A tryptophan, set among other aromatic side chains on a run of β-strands, marks this binding site on the bacterial flagellar assembly factor FliW. The binder is an 87-residue minibinder made of helices and loops.

Target sequence: MIIEETAPAQPEITSGRVFTFPVGIPGFEEYTKFCVYHKEENGVYAWWLESIAEPTITFTLVDPTVYDLHYELRLSDEEQQILQADNAETCAVFMMLSKKDEDGSGSTKLSANIAGPLVINLESQMGMQKVITGNSGSVSVIEN

Starting design: GKSNFKISQELTKEKAKILLKEISQPEVAKNFKKKDYKELKKAAKNVIEGKDEKESRKKIKEILKKMMKENGSKASGVLSLIFLILL

Structure prediction before any mutation:
Amino acid sequence: MIIEETAPAQPEITSGRVFTFPVGIPGFEEYTKFCVYHKEENGVYAWWLESIAEPTITFTLVDPTVYDLHYELRLSDEEQQILQADNAETCAVFMMLSKKDEDGSGSTKLSANIAGPLVINLESQMGMQKVITGNSGSVSVIEN
Amino acid sequence: GKSNFKISQELTKEKAKILLKEISQPEVAKNFKKKDYKELKKAAKNVIEGKDEKESRKKIKEILKKMMKENGSKASGVLSLIFLILL
Repeated sequence: MIIEETAPAQPEITSGRVFTFPVGIPGFEEYTKFCVYHKEENGVYAWWLESIAEPTITFTLVDPTVYDLHYELRLSDEEQQILQADNAETCAVFMMLSKKDEDGSGSTKLSANIAGPLVINLESQMGMQKVITGNSGSVSVIEN
Repeated sequence: GKSNFKISQELTKEKAKILLKEISQPEVAKNFKKKDYKELKKAAKNVIEGKDEKESRKKIKEILKKMMKENGSKASGVLSLIFLILL
């Protein structure tokens, strides 16, 4: 599935749900509050986080099943506190896409960060990037 | 400590509760056609109650995907929570 990455057109004032990443996203830790938007075009679905403080900071999210990937993640006590998660059943998992810059080409390609999915607690609207290491989670290919 | 929580990509009973609460808000509800809204509420209640769960989860995803198509190239912060439930 090809996900279009677009610059936000929305004004600074948010009219939607705010999602908070208390420790930020690695490399962008200063941006802790986001809105989530979606786009559908020709059967292709995309979600993205857009920083409220700096709308040009965006992260594209994809349903892992589109890439035939299945995640099972185990949250540590610290991660549960970050997400304010009393119940794993309120949490959702997304793959985050990143750009691959090609010098002087002007071409942008997206690649999925399989080892660092985002986790969002839909009840608390808290999120974090969970880097999978050791026994903290698994990702498998969905056959069929 | 050790991980005591397993997160998976299923539409759980807890996510169905969140969905039902969210679609009950007027600024969300107004975005649905009446038939779709009624079917979505019924399906979410079925999942919560453990009734016809597989068919009800399928119906929820069908309706939410339809909503995403109808709001396709348009950014919508108000609907963002219910669209994240598609996972």

Every structure here is a computer model, and every outcome is predicted from such models, not measured.

At the start, the binder's N-terminal loop pairs its backbone with target L73 and L75. Helix 1 lies against target E89, T90 and L122, while helices 4 and 5 cover FliW's aromatic F19, Y45, W47 and F94. Each variant makes substitutions in the best binder so far, the working design, and is compared with it.

The variant F5V, K15Y, Q25L and S80D comes out far behind in the prediction. Originally, F5 rests against target L75, Q80 and the A85–A88 stretch, K15 hydrogen-bonds to the backbone of target C91, Q25 bonds to target R17, and S80 touches target V36. The variant cannot be placed reliably, so its contacts are unknown and no single substitution can be blamed.

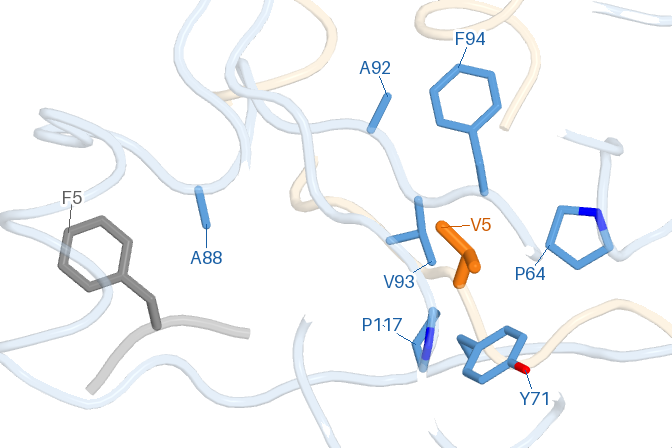
F5V laid onto the earlier pose, with the old side chain gray, the new one orange, and target residues including Y71, A88 and V93 blue. Only one of the repeated predictions is pictured each time, with dashes for its possible hydrogen bonds; the text counts only contacts that most of the models share.

F5L with E14R is expected to reduce affinity. Leucine keeps most of the phenylalanine's neighbors, losing target A88. Arginine replaces an unfavorable approach to target E89 with salt bridges to target D86 and E123, but K6, K15 and K69 lose touch with target R74, L122 and E40, respectively. Better local charge pairing evidently does not guarantee a better interface.

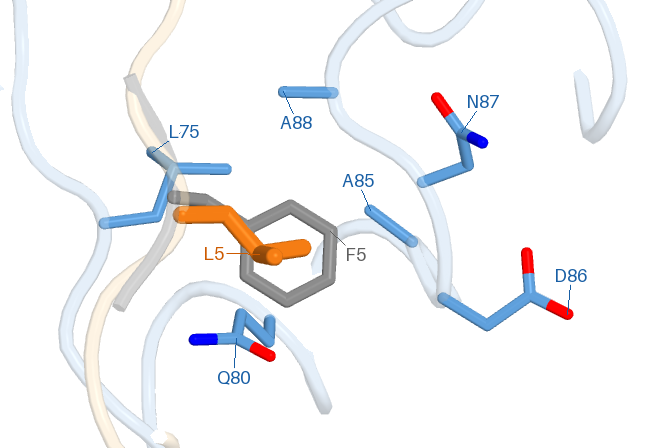
F5L beside target L75, Q80 and A85 through A88.

Together, K6R and K15L are predicted to be severely damaging. Position 6, which sat near target R74, stays positive, while leucine at 15 lacks the amino group that can donate a hydrogen bond to target C91. That loss is a plausible cause, but there is no dependable model of the complex to check it against.

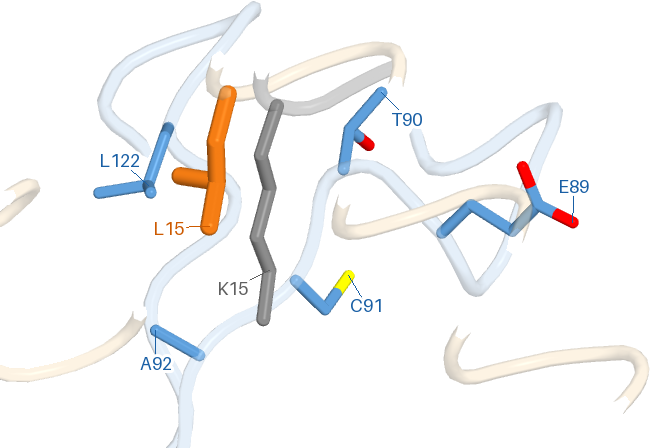
K15L overlaid on the earlier pose, with target E89 through A92 and L122.

A large drop in affinity is expected for E22D with M68Y. The shorter acid still forms a salt bridge with target R17. On helix 4, methionine lay against target H38, Y45 and W47, whereas tyrosine reaches only H38, perhaps because its rigid ring fits poorly. The backbone bond between binder I7 and target L73 also disappears.

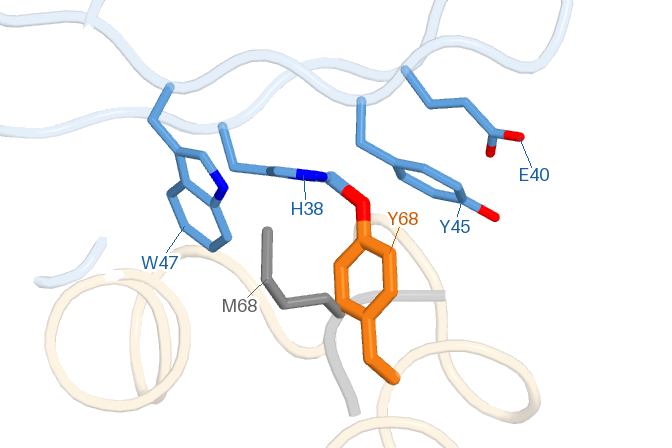
M68Y near target H38, E40, Y45 and W47.

Combining G1W, K2A, K15Y and L84Y gives a variant far inferior by the score. Positions 1 and 2 only grazed FliW, but K15 bonded to its backbone and L84 nestled among target F19, V36, F94 and L122. Tyrosine may be too bulky or polar for that hollow, though the binding arrangement is too uncertain to tell.

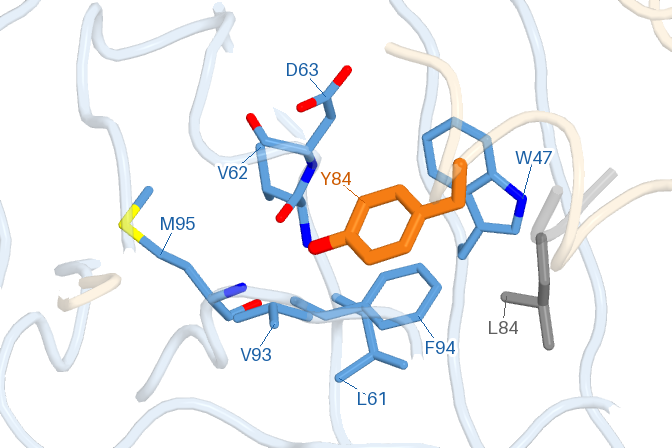
L84Y superimposed on the earlier pose, with target residues including W47, D63 and F94.

The set K15L, E27R, A75L and V78L also falls far behind in the prediction. Besides removing the lysine, it reverses a charge that paired with target R17 and enlarges loop residues near target H38 and S15. Repulsion from R17 could contribute, but no trustworthy placement emerges.

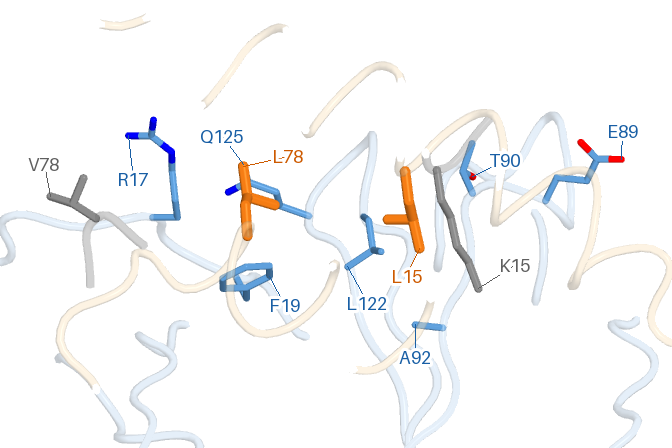
K15L and V78L laid onto the earlier pose, with target residues including R17, F19, T90 and L122.

I18H with K65N is expected to reduce affinity sharply. I18 gave helix 1 a nonpolar contact with target T90, L122 and E123, and K65 lay along target Y45. A polar ring and a short amide may be poor replacements, although the modelling does not settle where this variant sits.

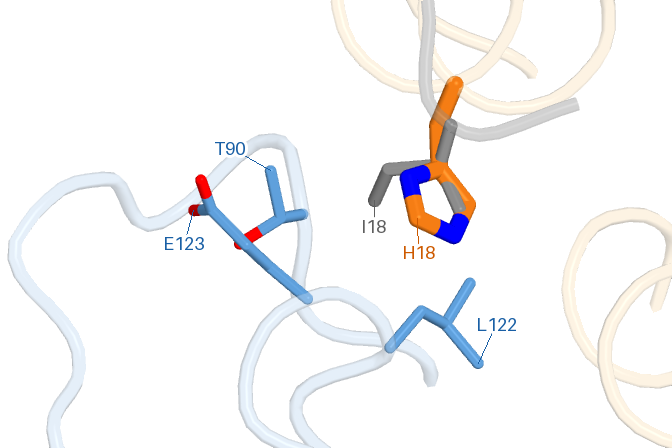
I18H with target T90, L122 and E123.

The prediction puts S3A with F5E far behind. S3 merely brushed target R74, whereas F5 was well surrounded. Glutamate would bring negative charge near target D86, a possible explanation that the unresolved binding geometry cannot confirm.

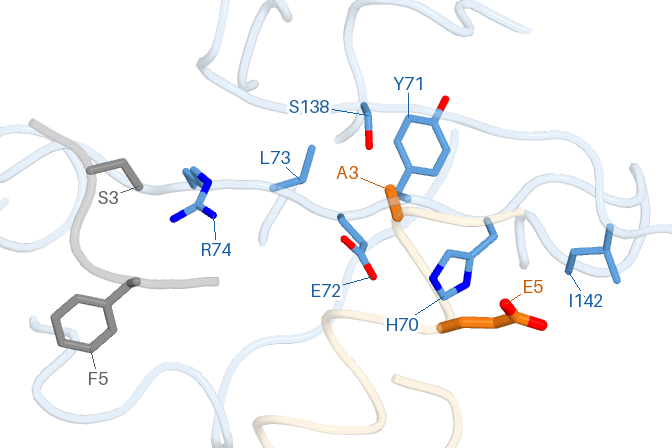
F5E and S3A overlaid on the earlier pose, with target residues including H70 through R74.

G72A with V78D is inferior by the score. Alanine gains a contact with target E40, but aspartate loosens the loop's hold on target S15. Target R17 also loses its bonds to binder Q25, E27 and G77, suggesting that this edge of the interface has shifted. An acid placed near an arginine does not necessarily pair with it.

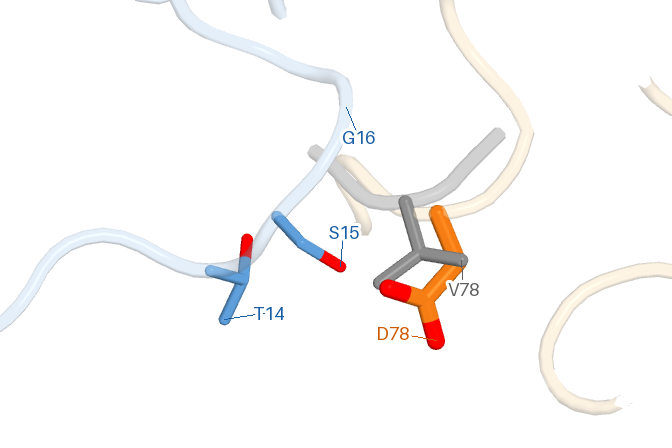
V78D beside target T14, S15 and G16.

G1D, K6G, I7M and K15M together are predicted to be highly damaging. I7 had pointed into a hydrophobic pocket formed by target L75, C91, V93 and V119. Glycine next door may slacken the loop, and methionine at 15 cannot donate lysine's hydrogen bond. Without a credible bound structure, both ideas remain conjecture.

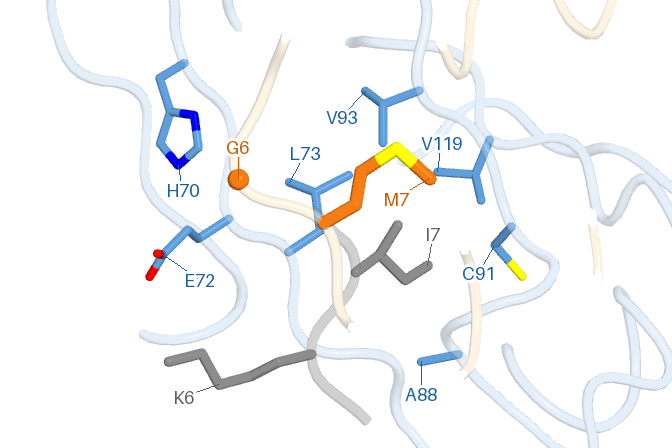
I7M and K6G superimposed on the earlier pose, with target residues including L73, C91, V93 and V119.

On helix 5, L81Y with F83I is expected to reduce affinity greatly. Tyrosine keeps target F19, adds target R17 and trades packing against target L122 for a bond to its backbone. Isoleucine keeps target H38 and reaches target W47, which binder M68 now leaves. The contacts look reasonable and do not explain so large a setback.

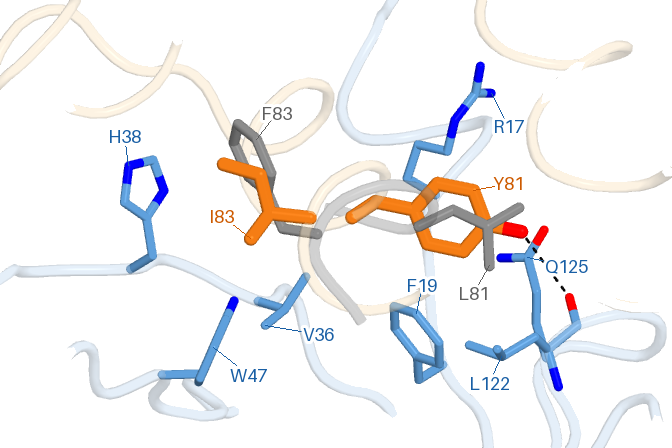
L81Y and F83I among target residues including R17, F19, H38, W47 and L122.

The variant F5N, I7V, M68R and L87A comes out ahead in the prediction. Asparagine gives up the ring's packing but adds a hydrogen bond to the backbone of target L75, and neighboring binder N4 gains bonds to target Q80 and A88. Valine preserves isoleucine's pocket contacts. R68 retains only target Y45, while A87 keeps target F94 and exchanges target D63 for W47. Better hydrogen bonding along the N-terminal loop may account for the gain, but no substitution is isolated. All four enter the working design.

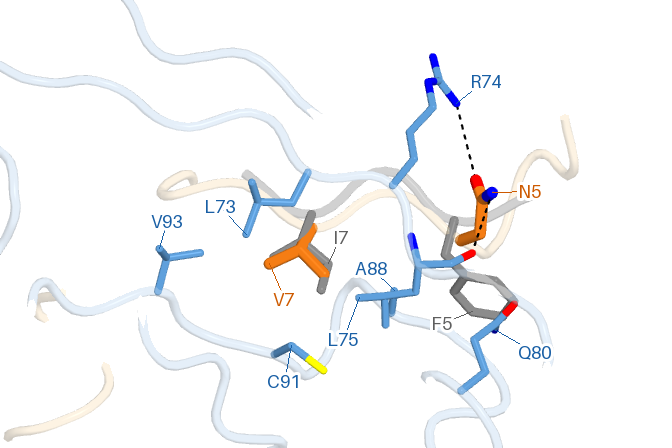
I7V and F5N with target residues including L73, L75, Q80, C91 and V93.

V7F, I18M, R68L and S73T leave the binder far inferior to this new working design by the score. Phenylalanine touches more of the pocket, adding target L73, A88 and A92. M18 keeps the same neighbors, L68 adds target H38, and T73 stays peripheral. Meanwhile S80 and L81 lose target V36 and F19, so the larger ring may be accommodated at a cost elsewhere.

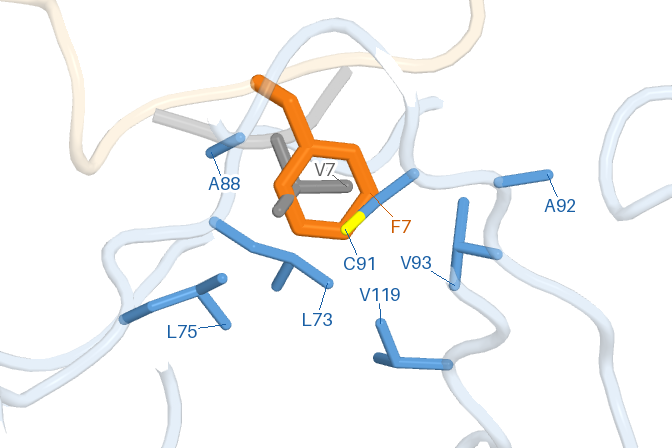
V7F amid target residues including L73, L75, A92, V93 and V119.

E22A with L84I is predicted to be damaging. Alanine abolishes the salt bridge to target R17. Isoleucine remains against target F19, W47, F94 and L122 but no longer reaches target V36. The missing charge pair is a likely contributor, though the two effects cannot be separated.

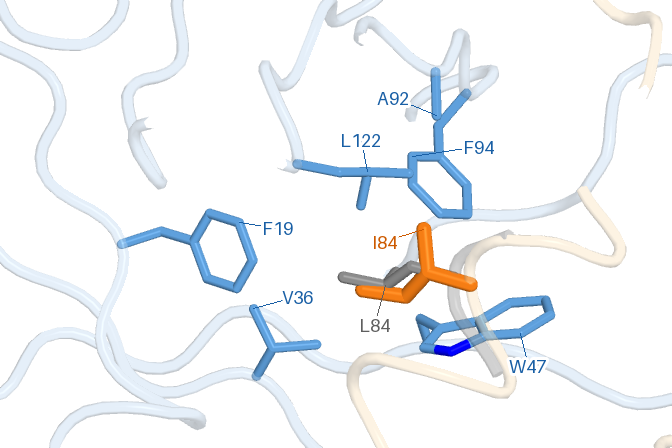
L84I with target F19, V36, W47, A92, F94 and L122.

G72A with L84M is expected to enhance affinity. Where glycine skimmed target H38, alanine rests against target E40 and pairs with its backbone, and binder S76 and V78 gain backbone bonds to target H38 and R17. Methionine holds target F19, W47, F94 and L122 and, like isoleucine, loses V36, so that contact seems dispensable. Since G72A also appeared in an inferior variant, its accompanying substitution apparently matters. Both changes join the working design.

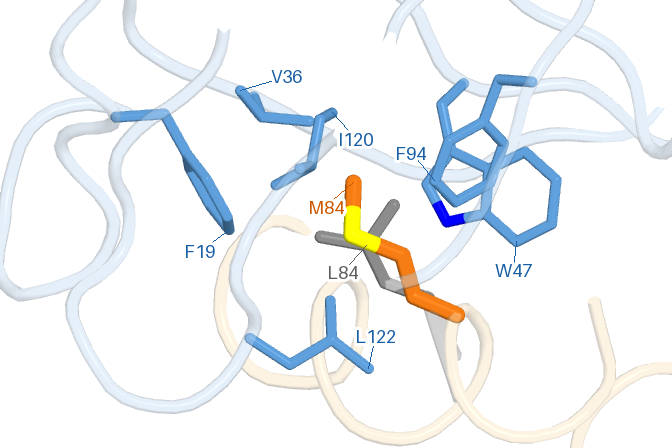
L84M surrounded by target F19, V36, W47, F94, I120 and L122.

With N4G, K6Y, R68L and M84L, the binder comes out behind in the prediction. G4 and L68 keep their predecessors' contacts, Y6 leans on target R74, and L84 regains target V36. However, N5 loses its extra bond to target L75, A72 its packing against target E40, and S76 its bond to target H38. Weaker loop attachment may outweigh the added packing.

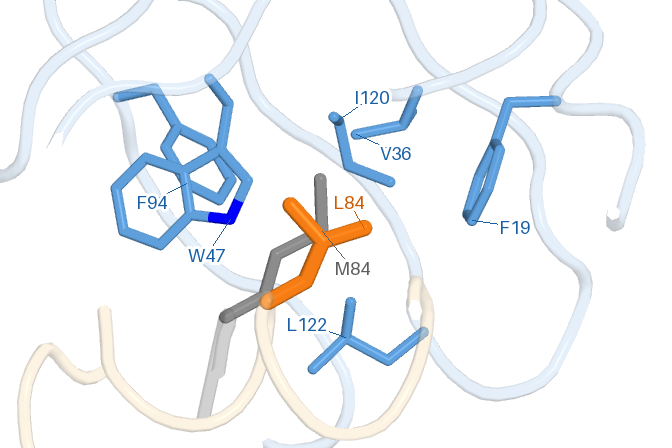
M84L beside target F19, V36, W47, F94, I120 and L122.

The best design overall carries F5N, I7V, M68R, G72A, L84M and L87A. It is far superior to the start by the score, and its interface is modelled with confidence.

Final design: GKSNNKVSQELTKEKAKILLKEISQPEVAKNFKKKDYKELKKAAKNVIEGKDEKESRKKIKEILKKMRKENASKASGVLSLIFMILA

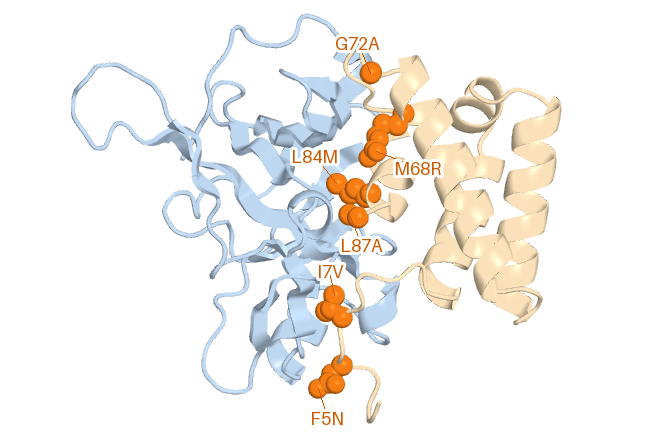
The whole final complex, with the target pale blue, the binder pale orange, and side chains that differ from the start as orange spheres.

The predictions favor a binder that hydrogen-bonds to FliW's backbone and fills its hydrophobic patches with modest side chains. In the N-terminal loop, that means N4 bonded to target Q80 and A88, a neutral polar N5 at target L75, and a compact aliphatic V7. Helix 1 does best with K15 bonding to target C91, nonpolar I18 against target L122, and acidic E22 facing target R17. Farther along, the favored arrangement has R68 on target Y45, a small A72 in a loop paired with target H38 and E40, flexible hydrophobic M84 among target F19, W47 and F94, and a small A87.

Because substitutions always came in groups, the warnings are inferences too. The predictions argue against replacing K15, removing the acid at 22, putting acids at 5 or 78, and introducing aromatic rings at 7, 68, 81 or 84.